Student: The target is a bacterial DUF493 domain-containing protein.

Target sequence: MQMIFDSENNKPQIIYPCKWSYKIIGTNIQQMITAVEEIVKDLEYDLTPSNISRRGKYFSLNVNVIVPSEIVRNLIFQNLSKHSAINFVI

Starting minibinder: SKNFTDKKLTEEQYDLLAFIAYIMLKKRGDLSEEEIEKIVKRIMKKFQKELEKRPLTGLDFIKFVENN

The predicted pose of the binder on its target:
Amino acid sequence: MQMIFDSENNKPQIIYPCKWSYKIIGTNIQQMITAVEEIVKDLEYDLTPSNISRRGKYFSLNVNVIVPSEIVRNLIFQNLSKHSAINFVI
Amino acid sequence: SKNFTDKKLTEEQYDLLAFIAYIMLKKRGDLSEEEIEKIVKRIMKKFQKELEKRPLTGLDFIKFVENN
Repeated sequence: MQMIFDSENNKPQIIYPCKWSYKIIGTNIQQMITAVEEIVKDLEYDLTPSNISRRGKYFSLNVNVIVPSEIVRNLIFQNLSKHSAINFVI
Repeated sequence: SKNFTDKKLTEEQYDLLAFIAYIMLKKRGDLSEEEIEKIVKRIMKKFQKELEKRPLTGLDFIKFVENN
């Protein structure tokens, strides 16, 4: 992720395209992978496993996507968040 | 976002939320596993106490983690 400082508003601004990371949590790794591939479509992405919950029910998956805009970045977040295979998105 | 409307977390909900807190704290990189476990337990106790008063969301939980 690349950002520049905007002194007029004192806010960082994100320069696109950029690599954005989502962390998703679910109970079935194969279904989670399928969900990510449906949502990110043709964008450049990679998936890496991360952790398993203490009781062994939940898996996390790191989802790194080259996003072209804030609109696409937010759309991916929304679509991941509402997908039945995904319990939570960080 | 997810809503937590029952006054008491189920075992599955506890496992999920504790896992989220663990992931967020581990990402900081400055905490031992023992320190993370203590902080997670504190966060879960506070969240459960607040849930007894009112419904909470997944966003509320994230704020609990960020404020600890």

Tutor: Every structure and every shift in binding discussed here is computed, not measured.

Student: What does the first round, p.Ile20Tyr, do?

Tutor: Ile20, in the binder's first helix, rests against target Ile25, Phe88 and Ile90. The change is predicted to impair binding. No reliable bound arrangement emerges, perhaps because the ring is too bulky for this hydrophobic patch.

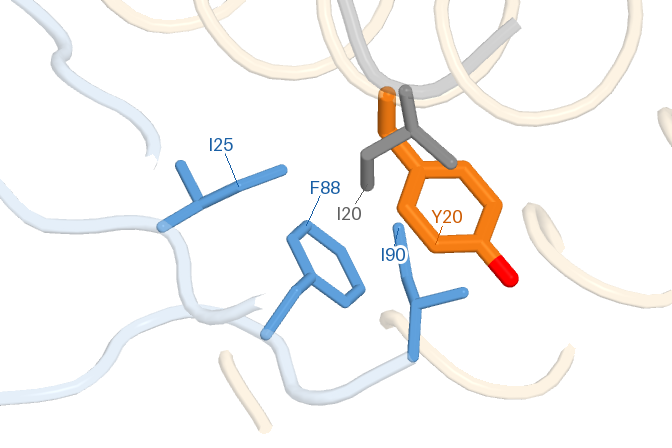
The p.Ile20Tyr change beside target Ile25, Phe88 and Ile90, with the old side chain gray, the new one orange and target residues blue. Here and below, any dashes link polar atoms that lie close in one sampled model; the discussion ignores those that don't recur across predictions.

Student: And p.Leu59Gln?

Tutor: Leu59, in the binder's third helix, has no lasting contact with the target. The variant ranks better and becomes the incumbent, the design that further changes build on. Glutamine makes no steady contact either, so the interface does not explain the gain.

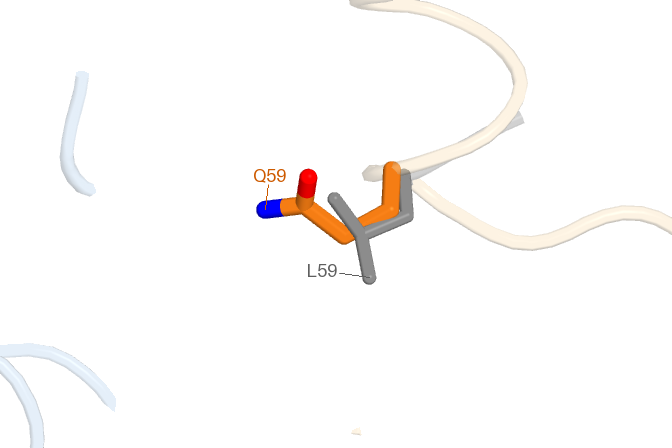
The p.Leu59Gln change, with no target residue near enough to draw.

Student: What about p.Asp15His?

Tutor: Binder Asp15, in the first helix, hydrogen-bonds to target Ser53 and the Arg55 backbone, and lies against Arg55 and Tyr58. Histidine is inferior to the incumbent by the score. The binder cannot be placed with confidence; a larger, mostly neutral ring probably substitutes poorly for a carboxylate at this basic loop.

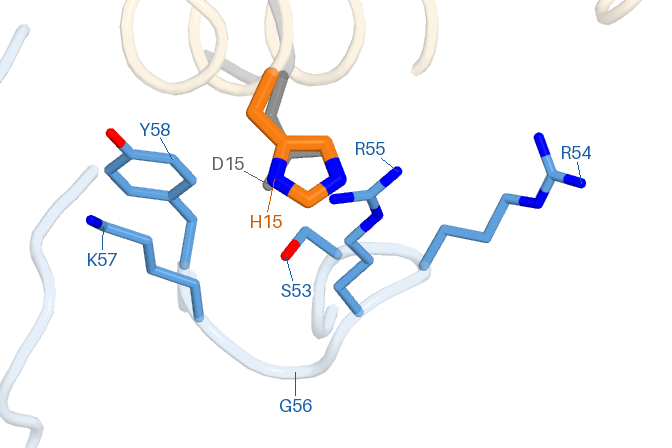
The p.Asp15His change at the target loop from Ser53 to Tyr58.

Student: How does p.Lys27Asp fare?

Tutor: Lys27, further along the same binder helix, only grazes target Lys23. The change is expected to enhance affinity and joins Gln59 in the incumbent. Asp27 meets target Lys23 in a salt bridge, so attraction plausibly replaces repulsion between two positive charges.

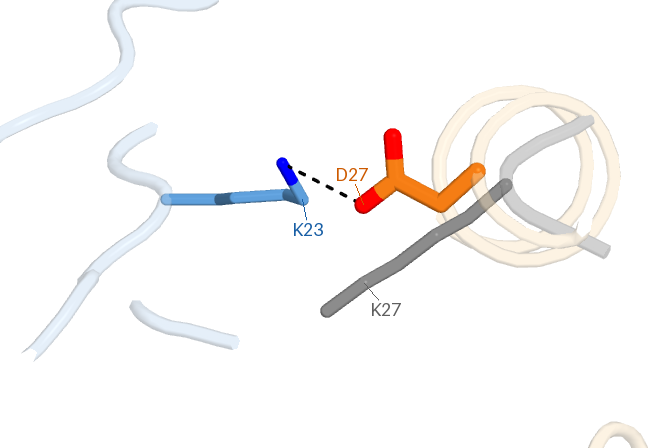
The p.Lys27Asp change beside target Lys23.

Student: What happens with p.Ile20Leu?

Tutor: Binder Ile20 touches target Ile25, Phe88 and Ile90, and its isomer is predicted to bind far worse. Leucine keeps those partners, but binder Asp15 loses its hydrogen bonds and binder Ile23 leaves target Ile90, despite added contacts elsewhere. Isoleucine branches at the beta carbon, next to the backbone, and leucine one carbon further out, so shape seems to matter beyond hydrophobicity.

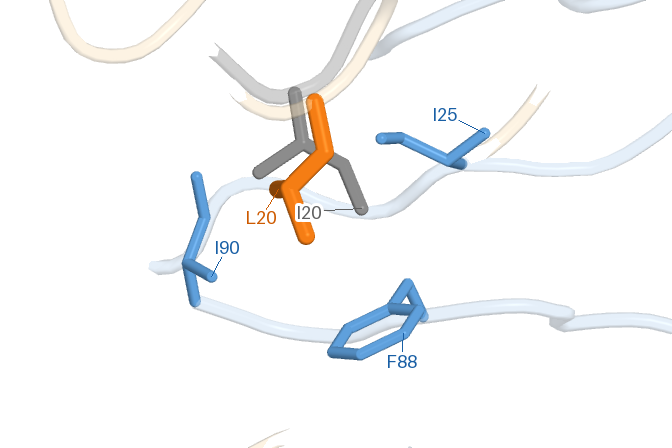
The p.Ile20Leu change among target Ile25, Phe88 and Ile90.

Student: And p.Ile23Lys?

Tutor: Ile23, in the binder's first helix, sits against target Lys23, Ile25 and Ile90. This round ranks far worse than the incumbent. There is no dependable model of the complex, but a positive charge is likely costly on a hydrophobic surface beside a target lysine.

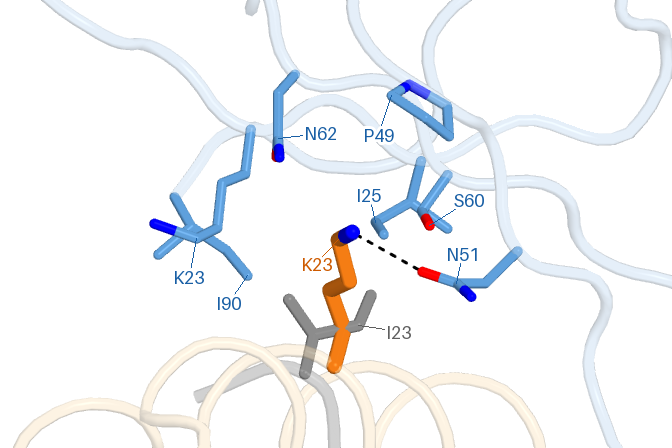
The binder's p.Ile23Lys change near target Lys23, Ile25, Asn51 and Ile90.

Student: What does p.Phe19His do?

Tutor: Binder Phe19 reaches from the first helix across target Ile25, Asn51, Ile52, Ser53, Tyr58, Phe59 and Ser60. Histidine is expected to reduce affinity sharply. It keeps most of those neighbours, loses Phe59 and hydrogen-bonds to Ser60, so the contacts hardly explain so large a drop.

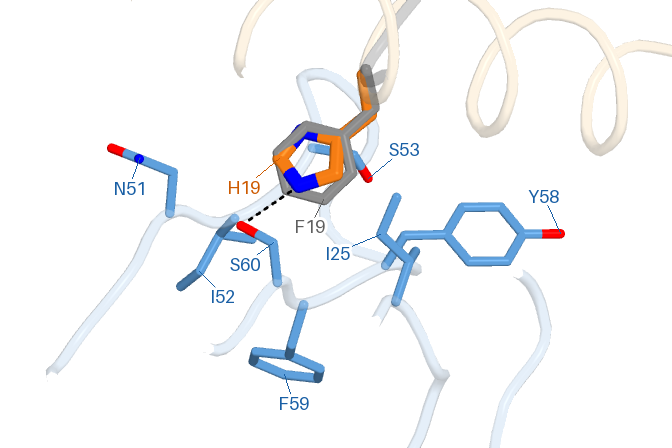
The p.Phe19His change near target Ile25, Tyr58, Phe59 and Ser60.

Student: And p.Phe19Glu at the same position?

Tutor: It replaces the ring spanning the target's strands and loop, and is inferior by the score. Glu19 reaches only target Ser53 and Tyr58, and binder Glu11 loses its salt bridge to target Arg55. The carboxylate may be poorly accommodated here.

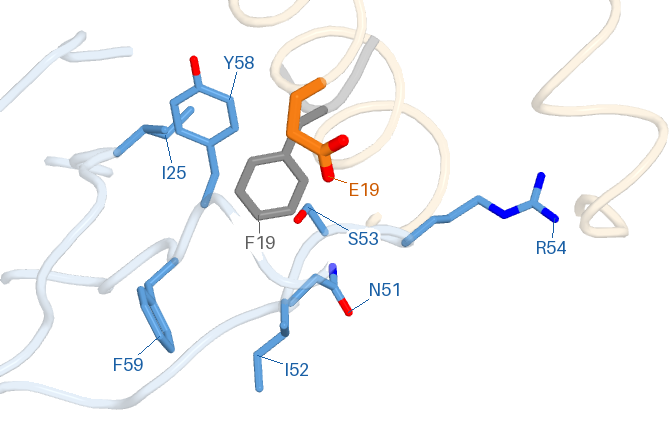
The p.Phe19Glu change near target Ile25, Ser53 and Tyr58.

Student: What comes of p.Asp15Val?

Tutor: Binder Asp15 holds target Ser53 and the Arg55 backbone through hydrogen bonds. Valine is predicted to impair binding. It touches only target Tyr58, the binder shifts, and the bridge from binder Glu11 to target Arg55 goes. As with histidine, the loop appears to miss the carboxylate.

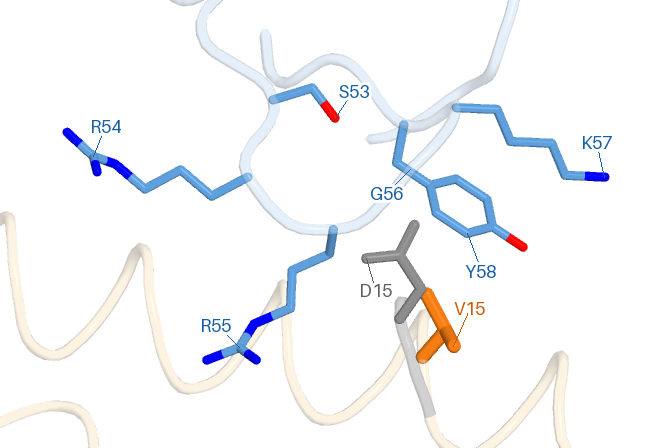
The p.Asp15Val change beside target Ser53, Arg55 and Tyr58.

Student: How about p.Ile20Phe?

Tutor: The binder's isoleucine occupies the patch of target Ile25, Phe88 and Ile90. Phenylalanine ranks far worse. Its complex is too uncertain to read, as with tyrosine, which suggests an aromatic ring does not fit.

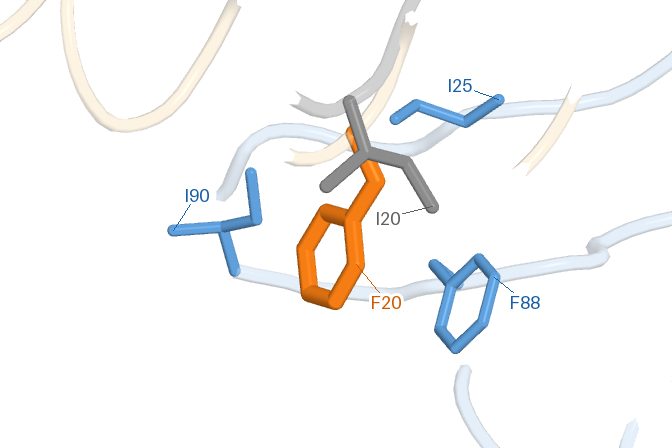
The p.Ile20Phe change facing target Ile25, Phe88 and Ile90.

Student: And p.Ile20Val?

Tutor: Again binder Ile20 starts on target Ile25, Phe88 and Ile90. Valine is predicted to improve binding and enters the incumbent. It keeps these partners, while binder Leu16 and Leu17 reach target Asn87 and Phe88, respectively. Binder Asp15 trades its hydrogen bonds for a salt bridge with target Arg55. Valine is smaller and, unlike leucine or the aromatics, beta-branched, which may let the helix settle more comfortably.

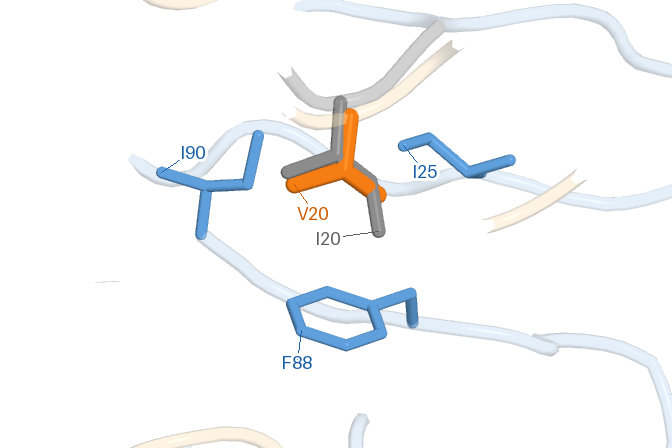
The p.Ile20Val change facing target Ile25, Phe88 and Ile90.

Student: What does p.Gly58Met bring?

Tutor: Gly58, in the binder's third helix, just brushes target Phe88. Methionine is inferior to the new incumbent by the score. It lies against Phe88, and binder Asp15 regains its hydrogen bonds but loses its salt bridge. Binder Glu12 also loses its backbone hydrogen bond with target Tyr58. The added bulk may disturb the fit elsewhere.

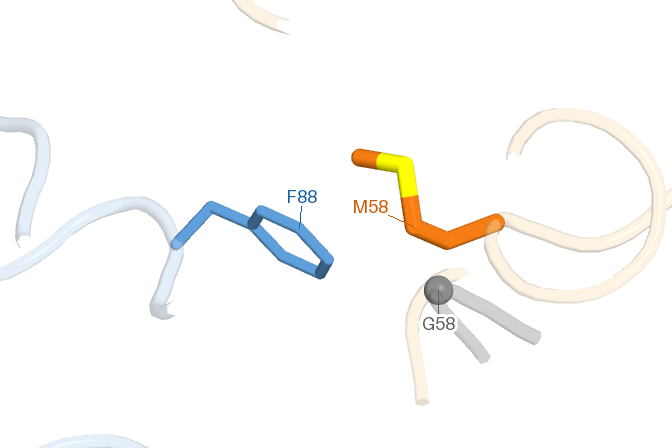
The binder's p.Gly58Met change beside target Phe88.

Student: What about p.Lys2Leu?

Tutor: Lys2, in a loop at the binder's beginning, touches target Asn87. The variant ranks about the same, so the incumbent stays. Leucine contacts target Phe88 instead, apparently an even exchange.

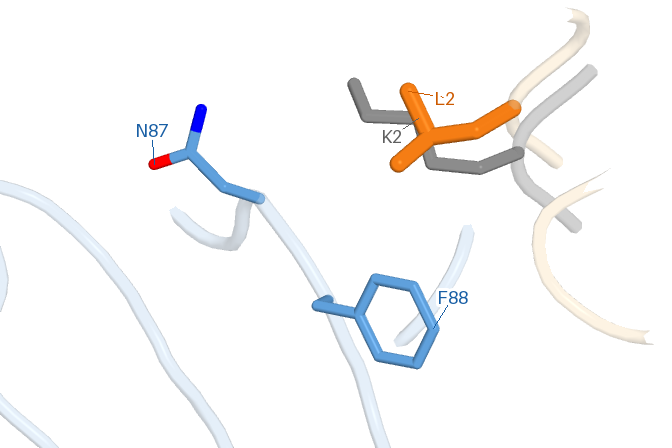
The p.Lys2Leu change near target Asn87 and Phe88.

Student: How does p.Phe19Gln do?

Tutor: Binder Phe19 covers target Ile25 and the stretches Asn51 to Ser53 and Tyr58 to Ser60. The glutamine variant is predicted to bind worse. Gln19 touches only target Arg55 and Tyr58, and binder Asp15 loses its bridge to Arg55. That rearrangement may contribute, although new contacts form elsewhere.

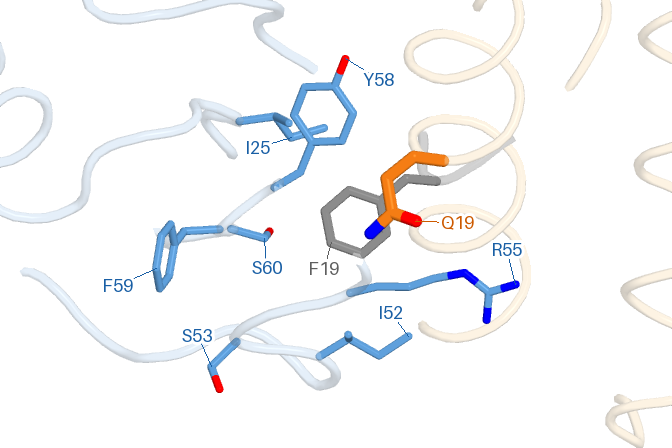
The p.Phe19Gln change near target Ile25, Arg55 and Tyr58.

Student: And p.Lys26Ser?

Tutor: Lys26, in the binder's first helix, hydrogen-bonds to target Asn51. Predicted binding is essentially unchanged, and the incumbent keeps lysine. Serine has no persistent target contact, so that bond probably adds little.

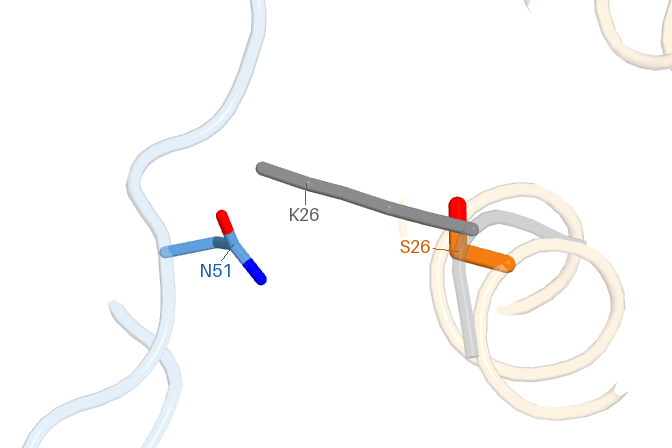
The p.Lys26Ser change beside target Asn51.

Student: What happens with p.Phe19Asn?

Tutor: The binder's ring again spans the surface that includes target Ile25, Ser53 and Tyr58. Asparagine is about level by the score and is not adopted. It hydrogen-bonds to Ser53 and touches Tyr58, while binder Tyr22 and Ile23 reach target Ser53 and Ser60, respectively. These may offset the missing ring, but other interactions are lost, and the contacts do not clearly explain why asparagine differs from the other polar replacements.

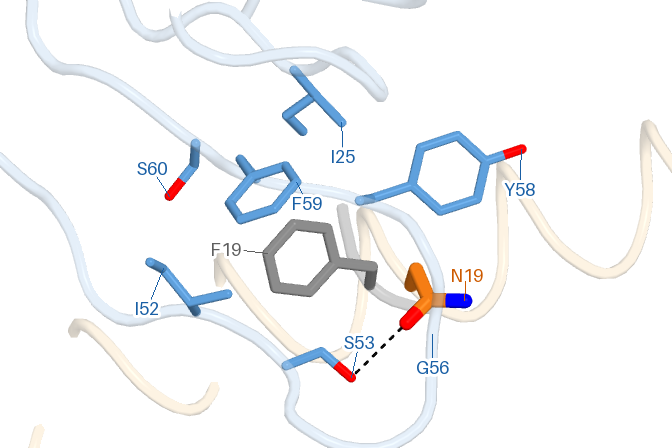
The p.Phe19Asn change near target Ile25, Ser53 and Tyr58.

Student: Which design is best overall?

Tutor: The incumbent, carrying p.Ile20Val, p.Lys27Asp and p.Leu59Gln. It ranks far better than the start, and its interface is confidently predicted.

Final sequence: SKNFTDKKLTEEQYDLLAFVAYIMLKDRGDLSEEEIEKIVKRIMKKFQKELEKRPLTGQDFIKFVENN

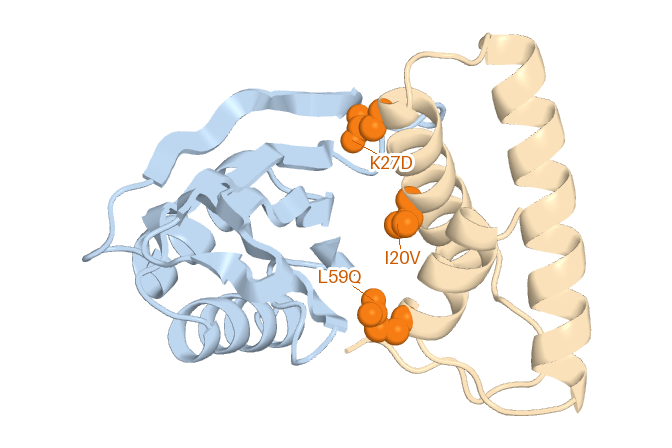
The final complex, with the target pale blue, the binder pale orange and side chains that differ from the start as orange spheres.

Student: So what does this target want from a binder?

Tutor: The predictions favor a first helix with a hydrophobic middle and acidic residues on either side. Binder position 20 does best with a compact, beta-branched side chain on target Ile25, Phe88 and Ile90; avoid leucine and aromatics there. Binder position 23 favors isoleucine over lysine. At binder position 19, phenylalanine gives broad coverage and asparagine is tolerated, whereas histidine, glutamate and glutamine are disfavored.

Around that core, binder Asp15 suits the target's basic loop better than histidine or valine, and binder Asp27 suits target Lys23 better than lysine. Binder Glu11, Glu12 and Glu37 also form modelled salt bridges with target Arg55, Lys57 and Arg54, respectively, though no round tests them. In the binder's third helix, the predictions favor glycine over methionine at 58 and glutamine over leucine at 59, so an added contact is no guarantee of a predicted gain.